# Fitting a nanobody to a bacterial c-type cytochrome

How can a binder grip a surface made largely of loops rich in glycine and proline? Glycine has no side chain to hold, and proline has no backbone NH to donate, so much of what is available is main-chain carbonyl oxygen and small patches of hydrocarbon. That was the problem posed by this site on a c-type cytochrome from Pseudomonadota.

The target sequence was: MRFALGAAVLIVVSGRLLASDADGQAALELGKDVFTSLAEPRCSVCHTLADAGAAGKVGPSLDEQQPTEDDVKLSIMEGGGVMPPYAGILTPEQIDAVAKYVSSVAGKTQ

The starting nanobody was: QVQLVESGGGLVQPGGSLRLSCAASRSTISGLIAGWYRQAPGKERESVASHFSPHLTNYADSVKGRFTISRDNAKNTVYLQMNSLKPEDTAVYYCTTLDLELGELSWGQGTQVTVSS

Structure prediction before any mutation:
């Protein structure tokens, strides 16, 4: 059974499914951009997360921790040790996006 | 890599004060994140205070209002002012710096603080 992905006959259903997948993909893309580029300091300097190509060793490996979305969000907002708090630095949308991204990819085989 | 040496520890009575110094050499601490950690016997090392910028510092809940981290980039030195000391503050205190460009965390050898009657 093929998924409805890309089937022209399912344009209306695929449109709704594609819009839902596109919203999710946009959030994941923003989250990855925050992780690698938009955060100052960048998360990738200090953390290991294979999906992002990040091998930082200063902080804990996120692939090993496999934190929940809520754990990531709290850590980003509050900081800890040499990790600065990002509340007031990153927007709430950016914090939500990177929390969703990290929690969804950490410890995955691909 | 920056070299860090702590000083100013010692024995102090409860309620007393100490000021720890962390002298840096081999490179400047300007632009680095600075921090103080401590380790009590039988416990894991824990963050005490961090200085990210002149406007952004963070403290462990157990020391808020009593401890103040500061730095003097011209003297290449990081400080920890410790007031209203408690026996629970007894530990070896370690200075650290993080160079974000290199992804390198540097540690001093530590200075002992003992708060006892």
């Amino acid at each position: 059974m093929r998924f409805a992905l890309g089937a022209a006959v399912l344009i209306v259903v695929s449109g709704r499914l594609l819009a839902s997948d596109a919203d999710g993909q946009a959030a994941l893309e923003l989250g990855k951009d925050v992780f690698t580029s938009l955060a100052e300091p960048r998360c990738s300097v200090c953390h290991t997360l294979a999906d992002a190509g990040a091998a930082g060793k200063v902080g804990p490996s996120l692939d090993e921790q496999q934190p929940t979305e809520d754990d990531v969000k709290l850590s980003i907002m509050e900081g800890g040790g040499v990790m600065p708090p990002y509340a007031g630095i990153l927007t709430p949308e950016q914090i939500d996006a990177v929390a969703k991204y990290v929690s969804s990819v950490a410890g995955k085989t691909q | 890599q920056v070299q860090l040496v702590e000083s100013g520890g010692g024995l102090v009575q409860p309620g007393g004060s100490l000021r720890l110094s962390c002298a840096a050499s081999r490179s400047t601490i300007s632009g680095l994140i600075a921090g103080w950690y401590r380790q009590a016997p039988g416990k894991e090392r824990e963050s005490v205070a961090s200085h990210f910028s002149p406007h952004l510092t963070n403290y462990a809940d157990s020391v808020k209002g009593r401890f103040t981290i500061s730095r003097d980039n011209a003297k290449n030195t990081v400080y920890l002012q410790m007031n209203s000391l408690k026996p629970e503050d007894t530990a070896v205190y370690y200075c650290t710096t993080l160079d974000l460009e290199l992804g390198e965390l540097s540690w001093g050898q530590g200075t002992q603080v003992t708060v006892s009657s």

All structures were computed, and every change in binding reflected a model's assessment of the interface, not an experiment. Residues were numbered sequentially along each chain, without an antibody numbering scheme. Each variant was built on, and compared with, the best design so far, the incumbent.

1. The first variant, L56R in CDR2, was a better predicted binder. Leucine had touched only the target's Pro85. Arginine lay against target Pro84, Pro85 and Ile89 and hydrogen-bonded to the backbone of Glu40 and Pro85. Its long stem and donor-rich tip probably suited a surface of rings and carbonyls. Nearby, the binder's Phe52 traded target Val82 and Met83 for Pro41. Arg56 was carried forward.

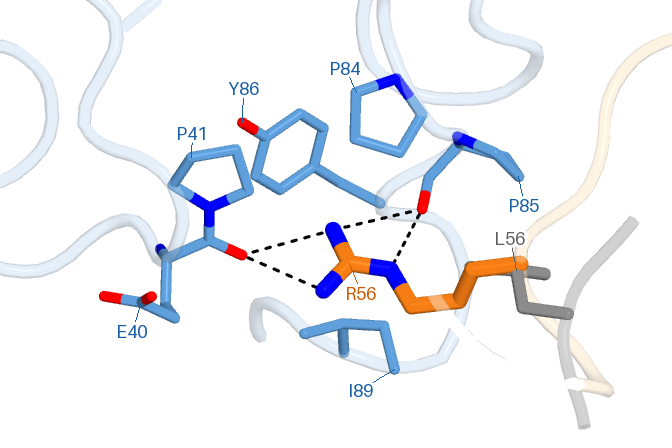
L56R, with the old side chain gray, the new one orange and target residues, including Glu40, Pro84, Pro85 and Ile89, blue. In every panel, a dashed line is a polar contact in that particular model; the text goes by what most predictions agree on, which may be fewer bonds.

2. With S53D/N58K, both in CDR2, predicted affinity was lower. Neither serine nor aspartate at 53 made steady contact. Asn58 had rested on the target's Gly79 and Gly80 and bonded to the Met83 backbone, whereas lysine bonded to the backbone of Glu78 and Gly79. This variant alone could not separate the two substitutions.

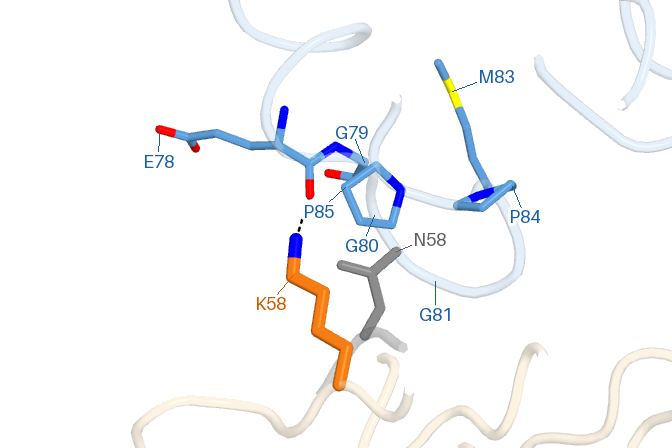
N58K beside target Glu78, Gly79, Gly80 and Met83.

3. N58K by itself was also predicted to impair binding, so the aspartate had not been needed for a loss. Lysine reached the target's Glu78 backbone but gave up the glycines and the Met83 bond. A short amide, able to both donate and accept hydrogen bonds, apparently fitted this loop better than a long cation.

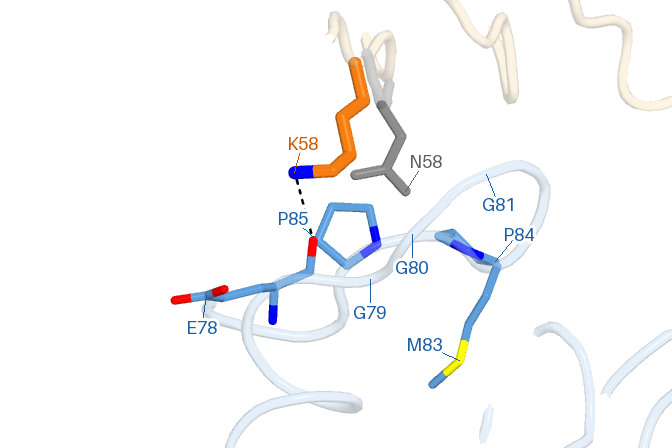
N58K with the target stretch from Glu78 to Gly81, and Met83.

4. R56I/L98S, spanning CDR2 and CDR3, made predicted binding much weaker. The model could not place the binder reliably, so there were no new contacts to read. Isoleucine could not supply arginine's hydrogen bonds, and serine shrank a nonpolar side chain that had met the target's Val58. Either could have mattered.

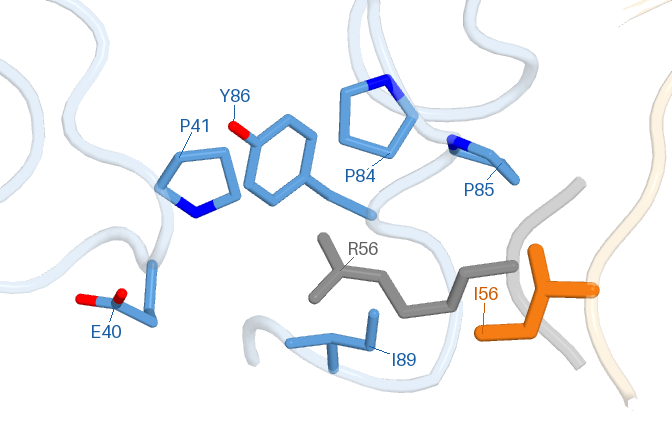
R56I near target Glu40, Pro84, Pro85 and Ile89.

5. N58R/L105F was a far poorer predicted binder. Arginine stayed against the target's Gly79 and Gly80, but bonded to the Gly79 backbone instead of Met83. In CDR3, Phe105 added target Val82 to leucine's contact with Val58. The lost Met83 bond echoed the lysine variants, although the phenylalanine may have shared the blame.

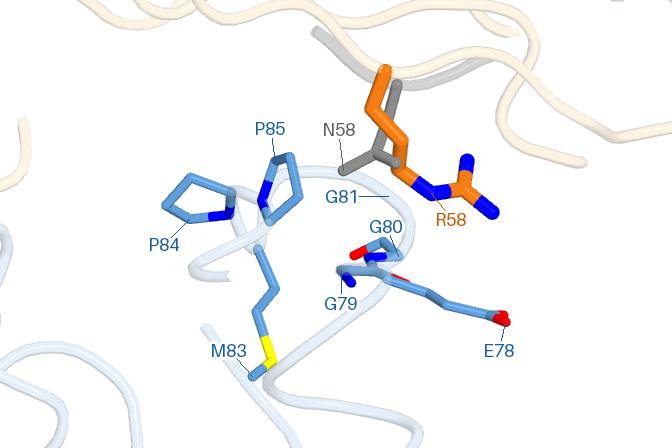
N58R beside target Gly79, Gly80 and Met83.

6. For F52Y/G103S, predicted affinity fell. Phe52 had covered the target's Glu40, Pro41 and Pro84. Tyrosine sat instead along Val82 to Pro85 and bonded to the backbone of Gly81 and Met83, while the binder's Asn58 lost its own Met83 bond. The hydroxyl may have competed for that partner, but CDR3 position 103, which only grazed the target before and after, had changed too.

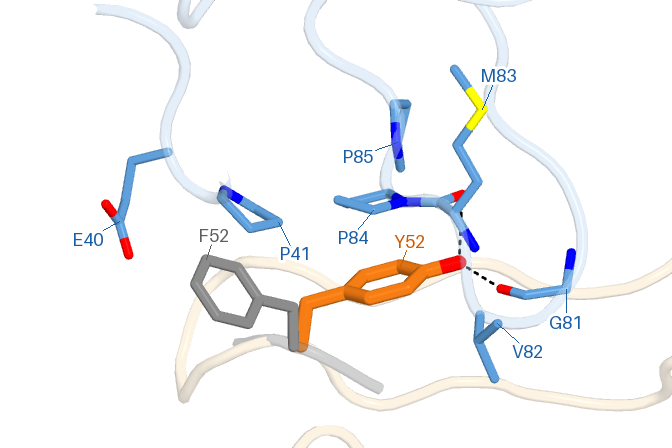
F52Y among target Glu40, Pro41 and the stretch from Gly81 to Pro85.

7. L98I was predicted to impair binding. Both isomers touched the target's Val58, yet the binder's Phe52 and Leu100 both lost target Pro41. The contacts at 98 itself did not explain the result; a change of shape may have disturbed its neighbours.

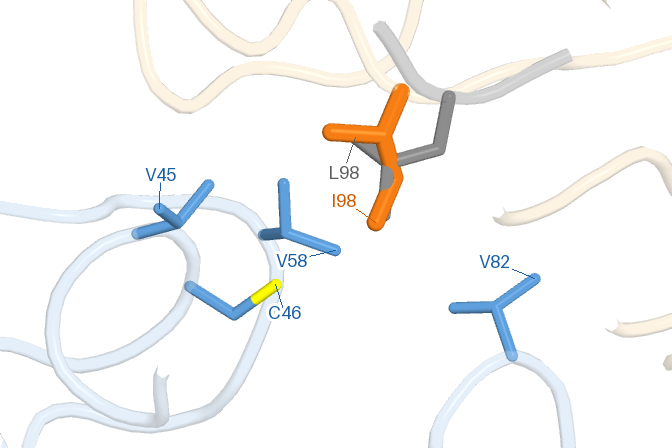
L98I near target Val45, Cys46, Val58 and Val82.

8. L98V left predicted binding about the same. Valine kept the target's Val58 and added Val82, while the binder's Ile33 lost target Pro84 and its Leu105 lost Val58. Since valine also branches at the beta carbon, branching alone could not account for the isoleucine result. The incumbent retained Leu98.

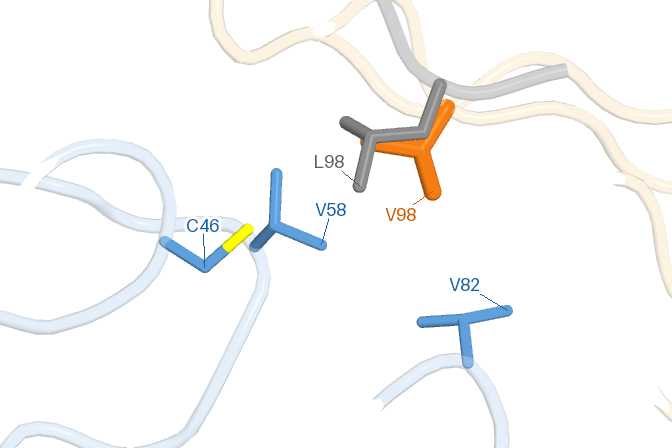
L98V with target Cys46, Val58 and Val82.

9. L100I, in CDR3, gave a higher predicted affinity. Isoleucine met the target's Pro41 just as leucine had, but the binder's adjacent Glu101 now formed a salt bridge with target Arg42. The benefit may have come from how the loop was positioned. Ile100 joined Arg56 in the incumbent.

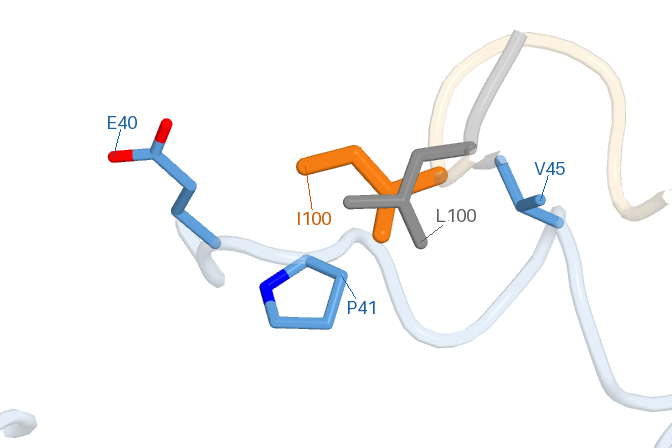
L100I beside target Glu40, Pro41 and Val45.

10. S50L, in CDR2, was predicted to impair binding severely. Serine had hydrogen-bonded to the backbone of the target's Gly81; with leucine, no dependable arrangement of the complex emerged. Leucine has no hydroxyl and was probably too bulky for so close an approach to the main chain.

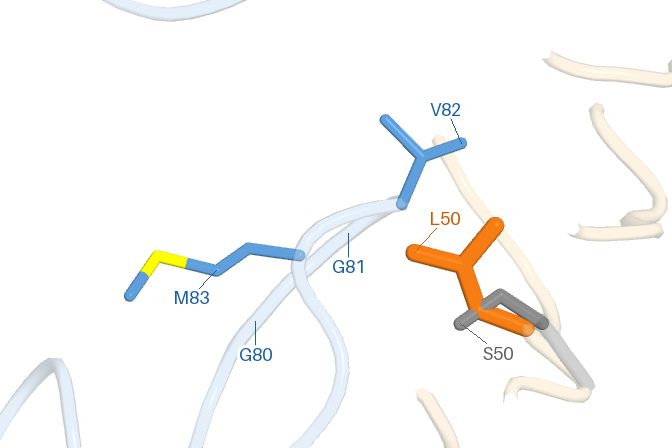
S50L, laid onto the earlier design's pose, near target Gly80, Gly81 and Val82.

11. With G103D, predicted binding was much weaker. Glycine had skimmed the target's Val45 and Val58, and aspartate skimmed only Val58. Farther away, the binder's Asn58 lost target Gly80 and a backbone bond to Gly81, gained in the incumbent. A charge beside nonpolar residues, or the loss of glycine's backbone freedom, could have been responsible, but the slight local contacts did not settle it.

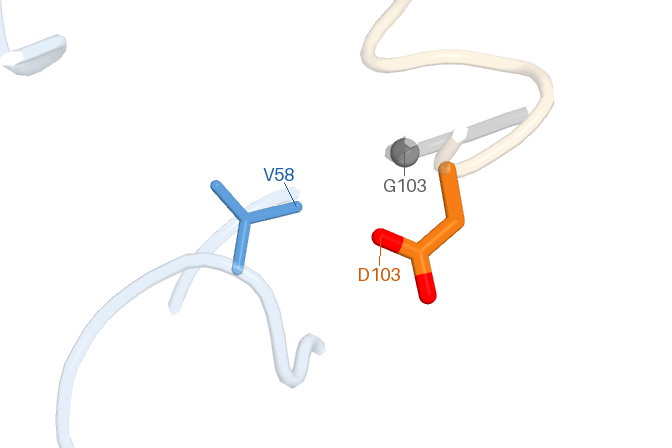
G103D near target Val58, with the old binder laid onto the new pose.

12. L98W produced a far poorer predicted binder. In this incumbent, leucine touched the target's Val58 and Val82. Tryptophan went instead to Glu40, Pro41 and Val45, hydrogen-bonding to Glu40. The whole binder shifted, its Phe52 leaving target Glu40 and Pro41 and its Arg56 losing the Glu40 bond. The indole seemed too large for the space by the valines.

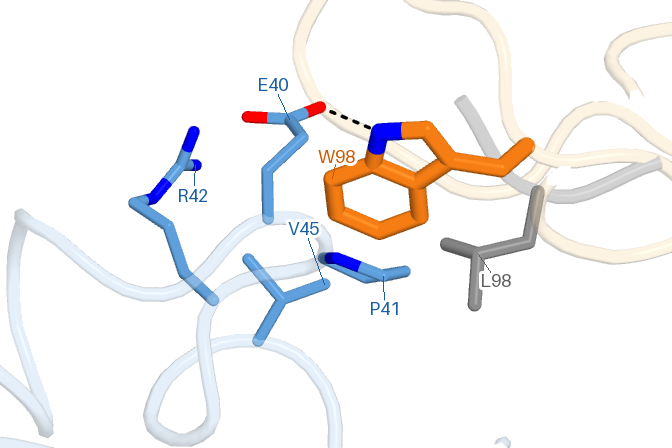
L98W with target Glu40, Pro41, Arg42 and Val45, the old binder laid onto the new pose.

13. Predicted affinity was far lower for S50E/N58D, and the model gave no trustworthy placement. Ser50 and Asn58 had bonded to the backbone of the target's Gly81, and Asn58 also to Met83. Carboxylates cannot donate hydrogen bonds and would be poor partners for carbonyl oxygens, though the cost of each substitution remained unknown.

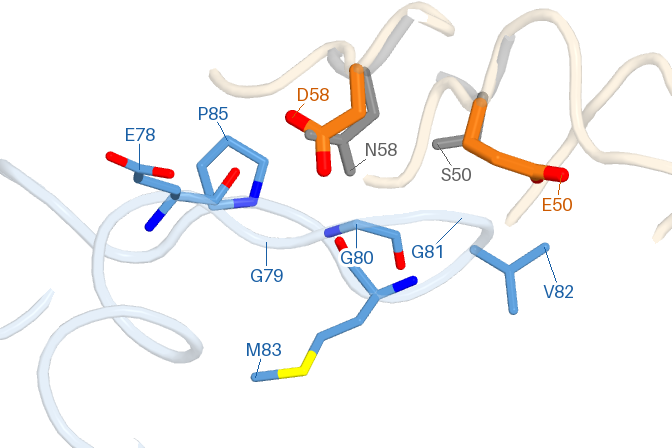
S50E/N58D, laid onto the earlier design's pose, along target Glu78 to Met83.

14. L98V/E101W, both in CDR3, was predicted to improve binding. Valine preserved contact with the target's Val58 and Val82. Tryptophan gave up the salt bridge to target Arg42 and only brushed Arg42 and Val45, so the bridge was evidently dispensable. Valine's earlier neutrality pointed toward tryptophan, but that was on a different background, and the contacts did not explain the gain. Both substitutions were carried forward.

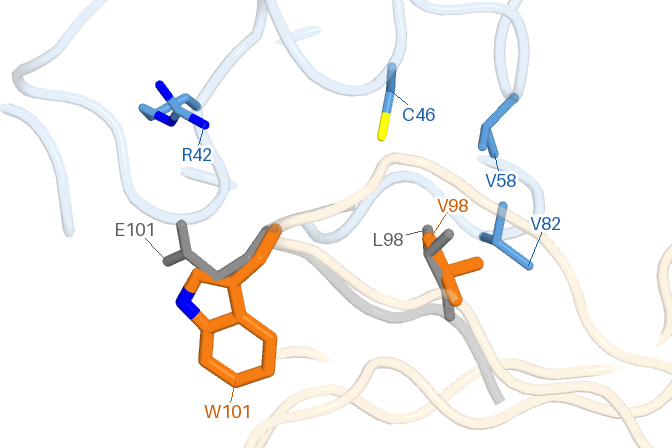
L98V/E101W with target Arg42, Cys46, Val58 and Val82.

15. S50I made predicted binding much weaker. Isoleucine pressed against the target's Gly81 and Val82 but could not make serine's backbone bond, and the binder's Phe52 slid off target Glu40 and Pro41. As with leucine, nonpolar bulk appeared a poor exchange for a small hydroxyl.

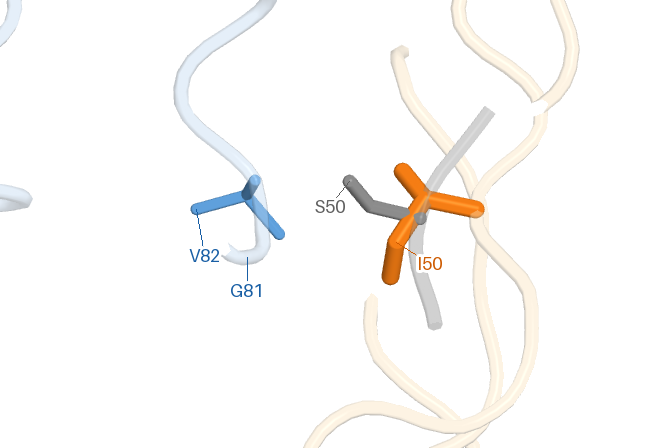
S50I against target Gly81 and Val82.

16. I33T, in CDR1, was a poorer predicted binder. Isoleucine had spanned the target's Pro41, Val82 and Pro84, whereas threonine reached only Val82. The binder's Phe52 again left target Glu40 and Pro41, and its Arg56 lost the Glu40 bond. The smaller, more polar side chain probably could not bridge the two target loops.

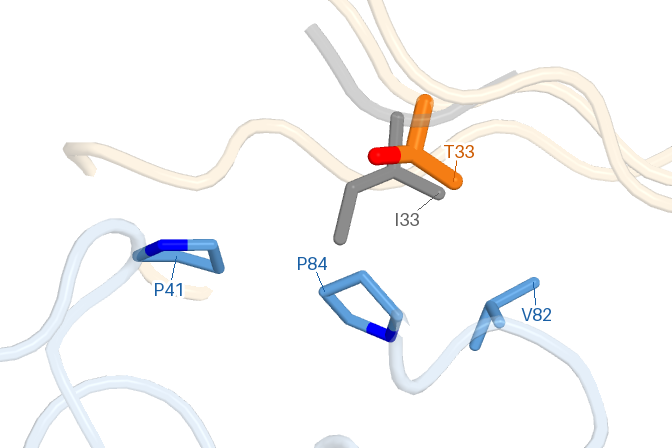
I33T among target Pro41, Val82 and Pro84.

17. F52L/L105P was predicted to impair binding greatly, and the position of the binder became uncertain. Leucine removed the aromatic ring that had covered the target's Glu40, Pro41 and Pro84. Leu105 had hardly reached target Val58, but proline there could have distorted CDR3, so neither substitution could be singled out.

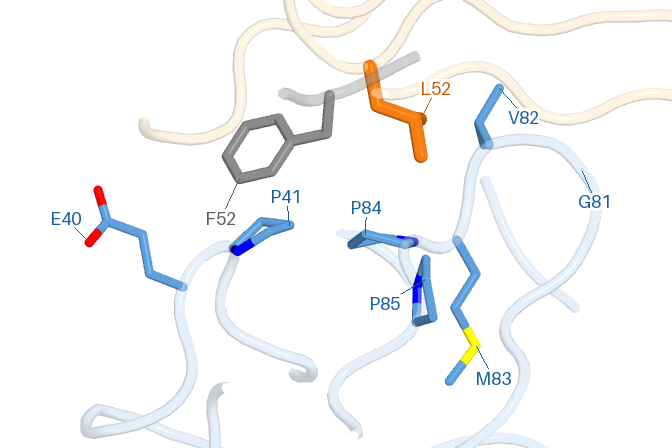
F52L near target Glu40, Pro41 and Pro84.

18. For F52W/I100S, predicted affinity was much lower. Tryptophan retained phenylalanine's partners, the target's Glu40, Pro41 and Pro84. Serine kept only a glancing touch on Pro41 and Val45, and the binder's Asn58 lost its bond to target Gly81. Lost nonpolar cover on Pro41 was a plausible cause, as was crowding by the larger ring.

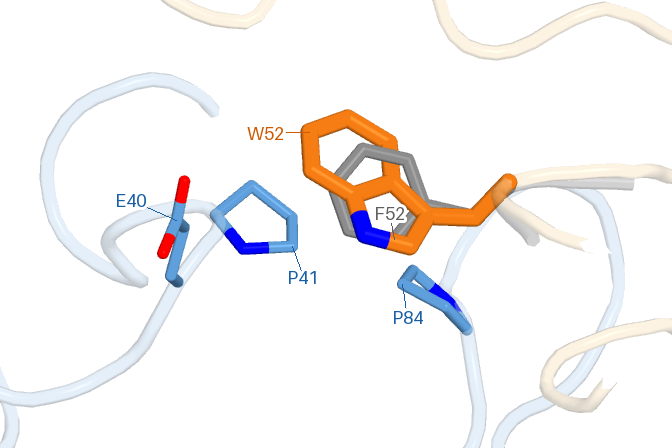
F52W with target Glu40, Pro41 and Pro84.

The best design was therefore variant 14, carrying L56R/L98V/L100I/E101W. It was a far better predicted binder than the start, with a confidently modelled interface.

Its sequence was: QVQLVESGGGLVQPGGSLRLSCAASRSTISGLIAGWYRQAPGKERESVASHFSPHRTNYADSVKGRFTISRDNAKNTVYLQMNSLKPEDTAVYYCTTVDIWLGELSWGQGTQVTVSS

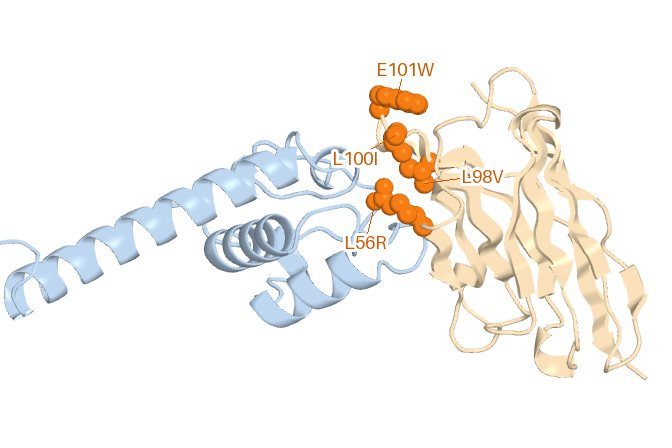
The final complex, with the target pale blue, the binder pale orange and side chains that differ from the start as orange spheres.

So what did this target want? The predictions favored hydrogen bonds to its backbone from CDR2: a small serine at binder position 50 for target Gly81, asparagine at 58 for Gly81 and Met83, and arginine at 56, reaching Glu40 and Pro85 while lying against Pro84, Tyr86 and Ile89.

Around those bonds, they favored closely fitted hydrocarbon. The binder's Ile33 and Phe52 bridged target Pro41 and Pro84, its Ile100 covered Pro41, and its framework Tyr37 met Val82. Valine or leucine at 98 suited target Val58 and Val82. Trp101 belonged to the best design, but its role was unresolved, and Phe52 was only ever replaced alongside another substitution.

The predictions argued against nonpolar bulk at binder position 50, lysine at 58, threonine at 33, isoleucine or tryptophan at 98, and aspartate in place of Gly103. New contacts often failed to pay when they came with the loss of the hold on the target's Pro41 or its glycine-rich backbone.